The target is a bacterial TNT domain-containing protein, possibly a single domain of it: MKLPVGTLVDRYGYPGGTFVSPVGTPYPMRALPPGSNQKPYTIYKVLKPIDNVAASKIMPWFGEIGLGIQYELPKSVKSYIEAEHLEEVKIGNVKN

The starting binder is a nanobody, numbered sequentially along its chain: EVQLVESGGGLVQAGGSLRLSCVASGITLKNNITAWYRQPPGNERDWVATIVLDLTTYADSVKGRFTVSRDNAKNTLYLQMNSLEPEDTATYYCWDNENQIWGQGTLVTVSS

The predicted pose of the binder on its target:
């Protein structure tokens, strides 16, 4: 599938990974490995369409319910930021 | 205490419209990531739409038919549902990501 311009996704993890979810997906529905919520949490906005994205429902894993939507990108988040397909979204002007 | 309360569900014919509300108390929604999910009878809870500040994003199945919005003065999240189909039949839940809480849900039944 294609992620269109304006799509909002997020990730618990570093930009070297390829998996994102619709922004605000409940943590238990992500079925991430234990401790993943201690990694950086970042919101991204799609600036240019991203093609060949695999969309799936996450299966139950690590004792979590899963069933959230997961997008697997063909390349890393970092690659798409560098190519200006993704942009980090900051909530509010005053951070921490 | 923090609470989300949905309302506005009901029975509607296919092609019809409904507007759902989610009133928050004990928290302020303005800067939160807030969303609508739905759970069809006998199925899992599915993402519908999310609002972050003035930005919105939608599941493909509802794009162009549903609109999420927020009234900050009323601390209320809305879901305007148009062109309803029988497949939209579900219990609709409000979700606040910052507090990791769900509302109790409001049932929407779309008859053919």
């Amino acid at each position: 599938m294609k992620l269109p311009v304006g799509t909002l996704v997020d990730r618990y993890g570093y930009p070297g990974g390829t998996f994102v979810s619709p922004v605000g997906t409940p943590y238990p529905m992500r079925a991430l490995p234990p401790g993943s919520n201690q990694k950086p949490y970042t919101i991204y906005k799609v600036l240019k369409p991203i093609d060949n994205v695999a969309a799936s429902k996450i299966m139950p894993w690590f004792g979590e319910i899963g069933l959230g939507i997961q997008y697997e990108l063909p390349k890393s988040v970092k690659s798409y930021i560098e190519a200006e397909h993704l942009e980090e979204v900051k909530i509010g002007n005053v951070k921490n | 205490e923090v609470q989300l309360v949905e309302s506005g569900g009901g029975l509607v014919q296919a092609g019809g419209s409904l507007r759902l509300s989610c009133v928050a108390s004990g928290i302020t929604l303005k800067n939160n990531i807030t969303a609508w999910y739905r759970q069809p009878p006998g199925n899992e809870r599915d993402w519908v739409a999310t609002i972050v500040l003035d930005l919105t994003t939608y599941a493909d199945s509802v794009k162009g038919r549903f609109t999420v919005s927020r009234d900050n003065a009323k601390n209320t999240l809305y879901l305007q549902m148009n062109s309803l189909e029988p497949e939209d039949t579900a219990t609709y839940y409000c979700w606040d990501n910052e507090n990791q809480i769900w509302g109790q849900g409001t049932l929407v039944t779309v008859s053919s």

The site centres on the target's P22–P26 stretch and the nearby strand residues L8, Y41 and I43. The binder's CDR1 residue I33 sits against target V23, Y41, I43 and I91, while CDR2 meets L8, V23 and I91, and CDR3 lies along G24 and P26. The binder's framework covers target P22, P26, M29, L67 and I69, and its D46 forms a salt bridge with target K57. All structures and outcomes here come from prediction, with nothing measured at the bench.

Each trial edits the incumbent, the best design so far, which is initially the starting binder.

Trial 1 combines T50W in CDR2 with N97L in CDR3, and scores below the incumbent. Binder T50 packs against target V23 and hydrogen-bonds to its backbone, while binder N97 rests on target G24. The variant has no reliable placement. Tryptophan may be too bulky, or leucine a poor substitute for a polar group, but the pair cannot be separated.

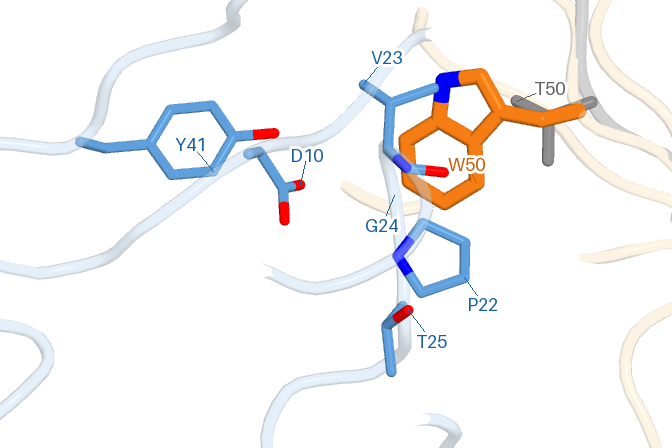
T50W overlaid on the incumbent's pose near target V23 and G24, with the old side chain gray, the new one orange and target residues blue. Dashes in these pictures mark polar contacts in a single prediction; the description keeps to bonds found in a majority of the models.

Trial 2 makes N31S and I33F in CDR1, and predicted binding is weaker. Binder N31 only grazes target I91, whereas I33 is nestled among target V23, Y41, I43 and I91. With both edited, the complex is too uncertain to assign new contacts.

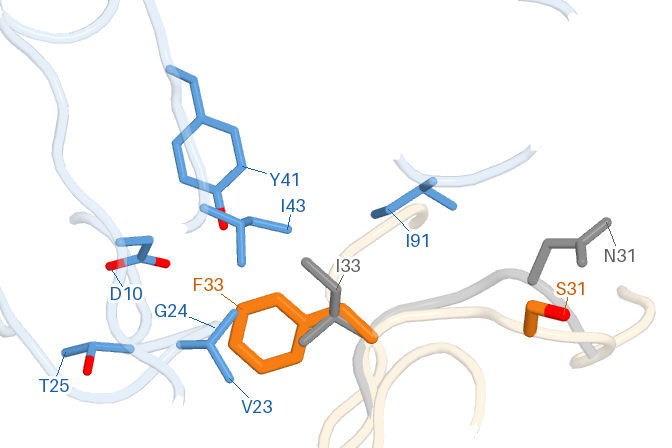
N31S and I33F overlaid on the incumbent's pose near target V23, Y41, I43 and I91.

In trial 3, W95D in CDR3 has a negative predicted effect. The binder's tryptophan lies on target P26 and hydrogen-bonds to the G24 backbone; the aspartate variant finds no dependable pose. Aspartate offers neither a ring to cover proline nor a donor for a backbone carbonyl, which probably explains the loss.

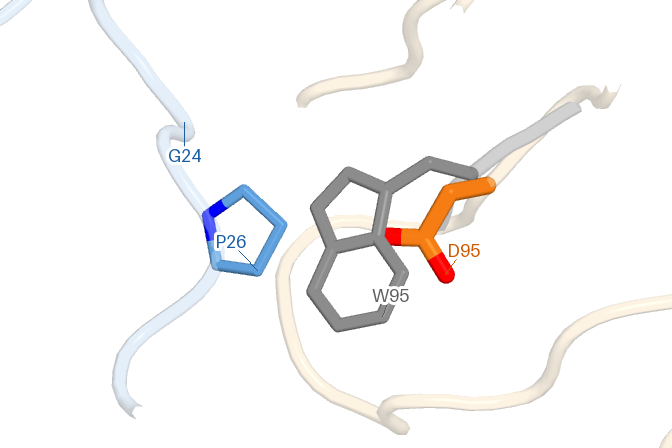
W95D overlaid on the incumbent's pose beside target G24 and P26.

Trial 4 tests L55Y in CDR2, which is predicted to diminish binding. Binder L55 makes a leucine-to-leucine contact with target L8. Tyrosine leaves the docking uncertain, perhaps because of its rigid ring or its hydroxyl.

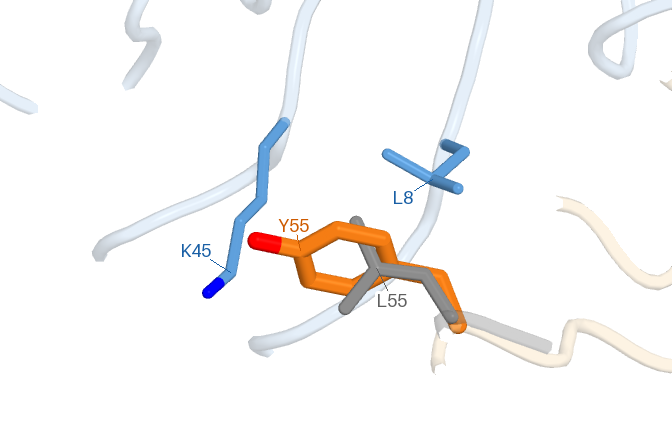
L55Y near target L8 and K45.

Trial 5, L55F, also scores below the incumbent. Again no trustworthy pose replaces the contact with target L8. Phenylalanine has no hydroxyl, so the ring's size or shape is the likelier difficulty in both variants.

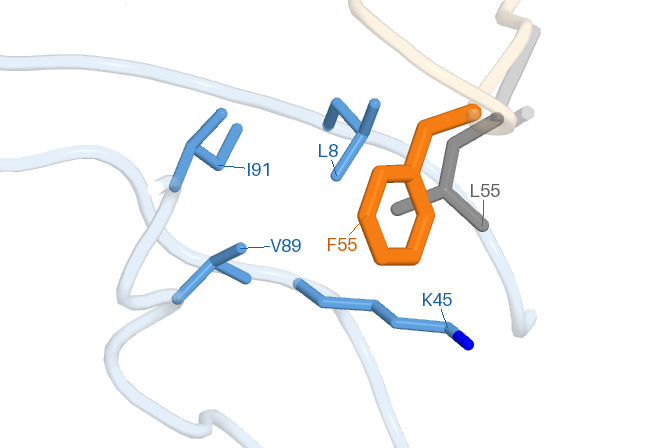
L55F near target L8, K45, V89 and I91.

Trial 6 takes I33F alone, and the modelled interaction gets weaker. Isoleucine's fit among target V23, Y41, I43 and I91 gives way to an unresolved placement. This edit is therefore unfavorable even without N31S, suggesting that the hydrophobic cluster has little room for a flat ring.

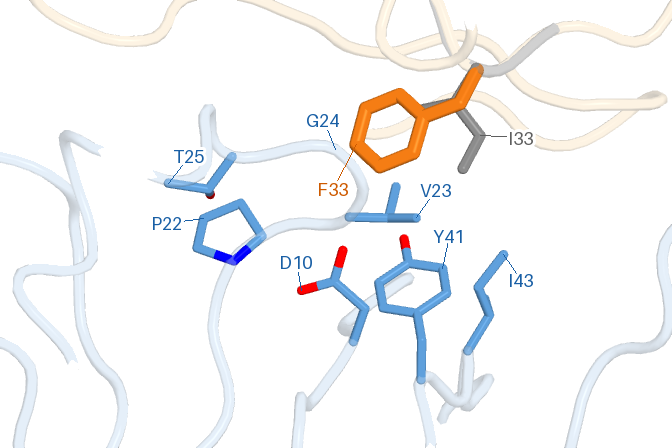
I33F overlaid on the incumbent's pose among target V23, Y41 and I43.

With Q100R in CDR3, trial 7 scores above the incumbent. The glutamine brushes target Y27 and P28, and the arginine holds no consistent contact. Binder T50 also loses its hydrogen bond to the target V23 backbone, so the contacts do not explain the gain. Q100R is carried forward.

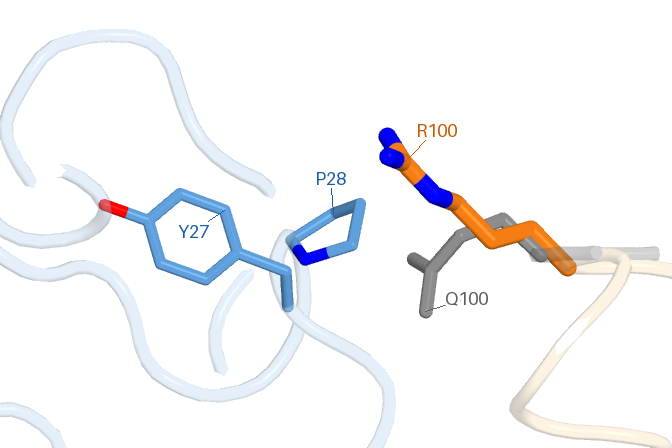
Q100R near target Y27 and P28.

Trial 8 introduces N97K, which is predicted to boost binding. Asparagine rests only on target G24; lysine keeps that contact, packs against target Y41 and hydrogen-bonds to Y12. The bond from binder T50 to the V23 backbone also returns. Lysine's length probably lets its carbon chain lie along one tyrosine while its amino group reaches the other. N97K joins the incumbent.

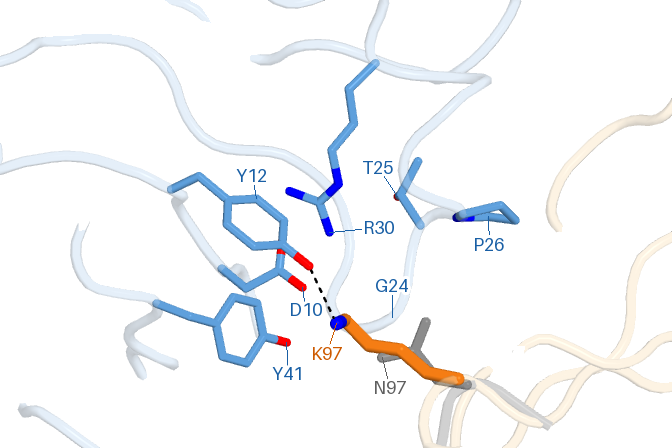
N97K among target Y12, G24 and Y41.

Trial 9 pairs T50S with T57S in CDR2, and predicted binding is stronger. Binder S50 retains threonine's packing and backbone hydrogen bond at target V23. Binder S57 retains both kinds of contact at target L8, but drops the packing that T57 has on target T7 in the incumbent. Elsewhere, binder L53 regains contact with target I91. Removing methyl groups while keeping hydroxyls may let the loop settle better, though neither edit can be credited alone. Both are kept.

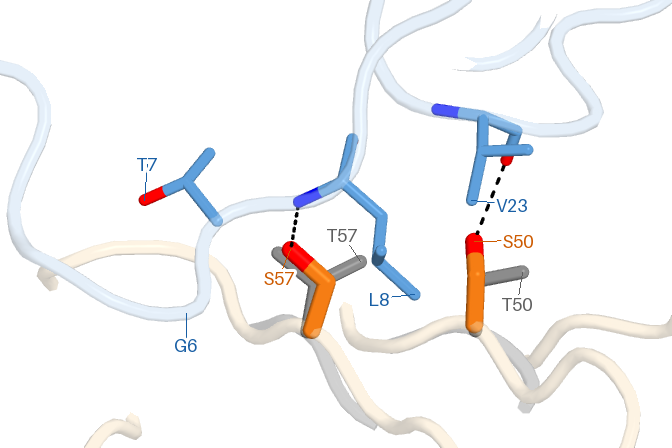
T50S and T57S beside target T7, L8 and V23.

For trial 10, the edits are L55M and S57N, and the predicted effect is negative. Binder L55 now touches target L8 and V89, whereas methionine reaches only L8. Asparagine preserves serine's contacts with L8 and adds T7, while binder S50 stops packing on target V23. The lost hydrophobic contacts may outweigh the addition, but either edit could be responsible.

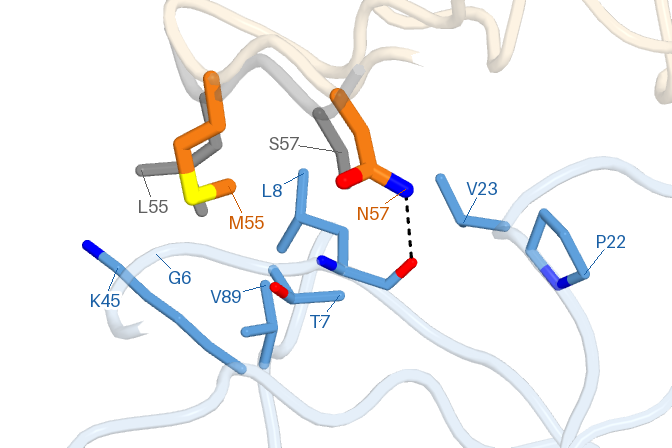
L55M and S57N near target T7, L8 and V89.

Trial 11 revisits L55F on the current incumbent and scores below it. This time the ring has a defined position, keeping leucine's contacts with target L8 and V89 and adding K45. The contacts alone do not explain the decline, although it agrees with the earlier hint that leucine's shape suits this spot.

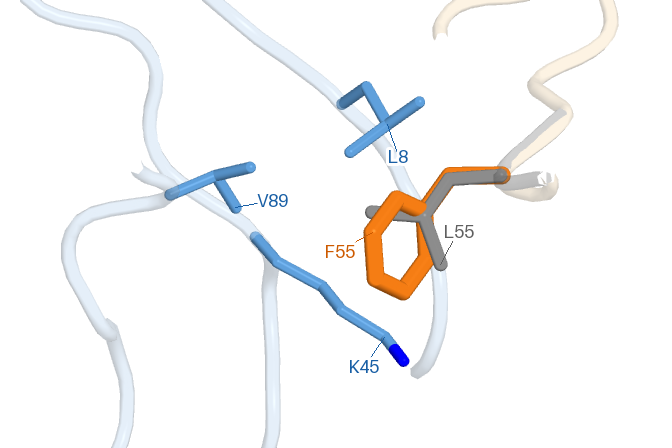
L55F against target L8, K45 and V89.

In trial 12, V52A in CDR2 makes the modelled interaction weaker. Valine packs on target V23, while alanine merely skims I91, and binder S50 loses its V23 packing too. New contacts appear from binder I33 to target V94 and from binder E98 to the target K95 backbone. They apparently cannot compensate for leaving V23 less covered.

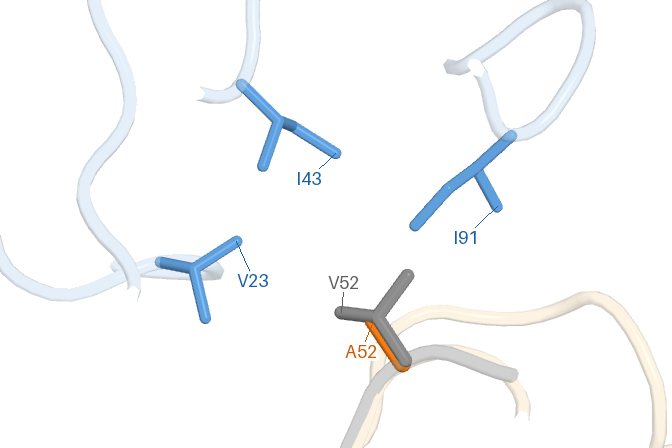
V52A near target V23, I43 and I91.

Trial 13 makes K97R, and predicted binding is stronger. Arginine keeps lysine's hydrogen bond to target Y12 and its packing on G24 and Y41, then adds hydrogen bonds to Y41 and the K95 backbone. Binder R100 now bonds to the target N96 backbone, although S50 gives up its packing on V23. The broad guanidinium group can donate in several directions, plausibly linking the tyrosines to the target's C-terminal loop. K97R is carried forward.

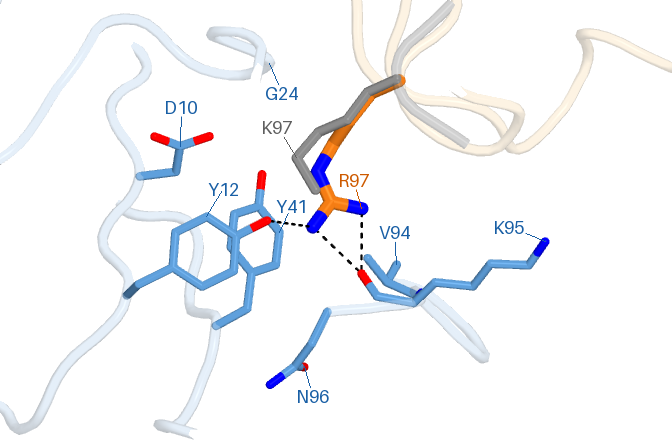
K97R among target Y12, G24, Y41 and K95.

Trial 14, S57M, scores far below the incumbent. Serine lies against target L8 and hydrogen-bonds to its backbone, while the methionine variant cannot be placed with confidence. Threonine, serine and asparagine all support that bond, so a longer side chain lacking their polar groups probably fits poorly against this strand.

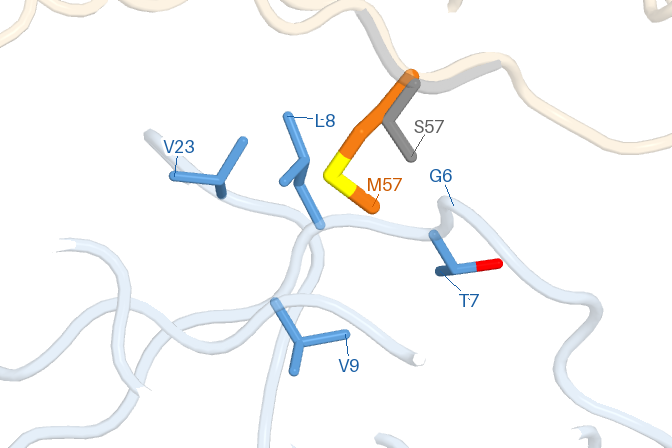
S57M overlaid on the incumbent's pose beside target T7, L8 and V9.

Trial 15 tries L53V in CDR2, and predicted binding is essentially unchanged. Leucine packs against target I91, which the shorter valine hardly reaches. That contact seems to contribute little, and the incumbent retains L53.

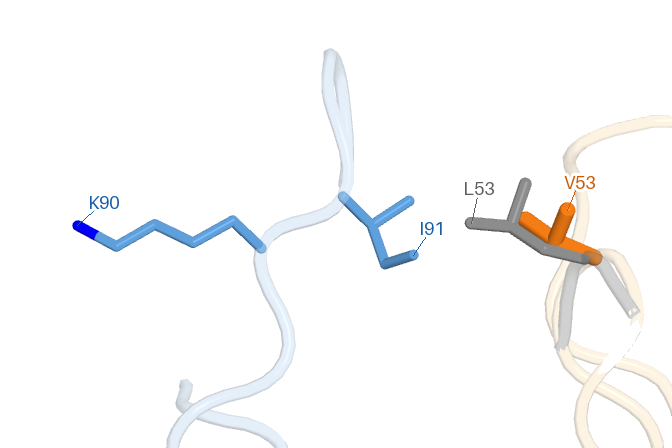
L53V near target K90 and I91.

Trial 16 combines I33M in CDR1 with E98V in CDR3, and the modelled interaction gets much weaker. Binder I33 fills the cluster of target V23, Y41, I43 and I91, while E98 lightly touches target V94 and K95. No credible pose emerges after the edits. Losing isoleucine's branched shape would be consistent with the I33F result, but removing a negative charge near K95 could also matter.

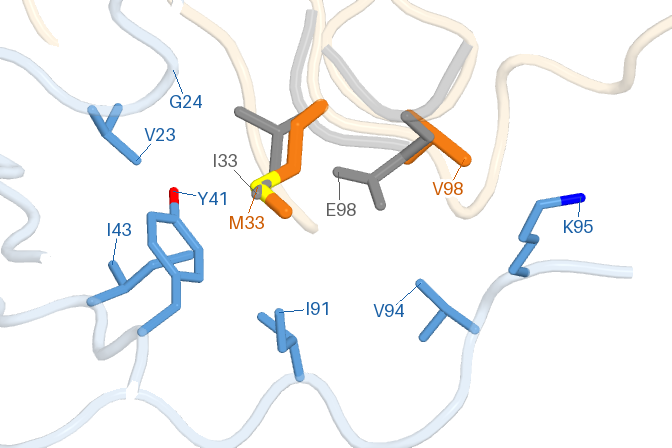
I33M and E98V near target V23, Y41, I91, V94 and K95.

The best design overall comes from trial 13 and carries T50S, T57S, N97R and Q100R. It scores far above the starting binder, with a confidently predicted interface: EVQLVESGGGLVQAGGSLRLSCVASGITLKNNITAWYRQPPGNERDWVASIVLDLTSYADSVKGRFTVSRDNAKNTLYLQMNSLEPEDTATYYCWDRENRIWGQGTLVTVSS

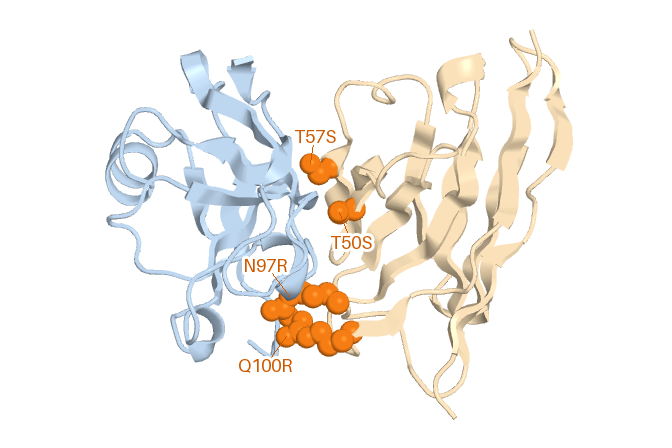
The whole final complex, with the target pale blue, the binder pale orange and side chains that differ from the start as orange spheres.

Against this target, the predictions favor branched aliphatic side chains on the hydrophobic patches: binder I33 in the V23, Y41, I43 and I91 cluster, V52 on V23, and L55 on L8 and V89. Position 53 tolerates leucine or valine. Binder W95 suits the target's G24 backbone and P26 ring. The framework contacts of Y37, E44, D46, W47 and W102 persist, but no edit tests their importance.

The favored polar residues are small hydroxyl bearers at binder positions 50 and 57, best as a serine pair, facing the target's V23 and L8 backbones. Position 97 does best with a long, positively charged donor, arginine ahead of lysine, reaching target Y12, Y41 and the K95 backbone. Arginine is also favored at 100, for less clear reasons. The predictions argue against aromatic rings at 55, phenylalanine at 33, alanine at 52, methionine at 57 and aspartate at 95.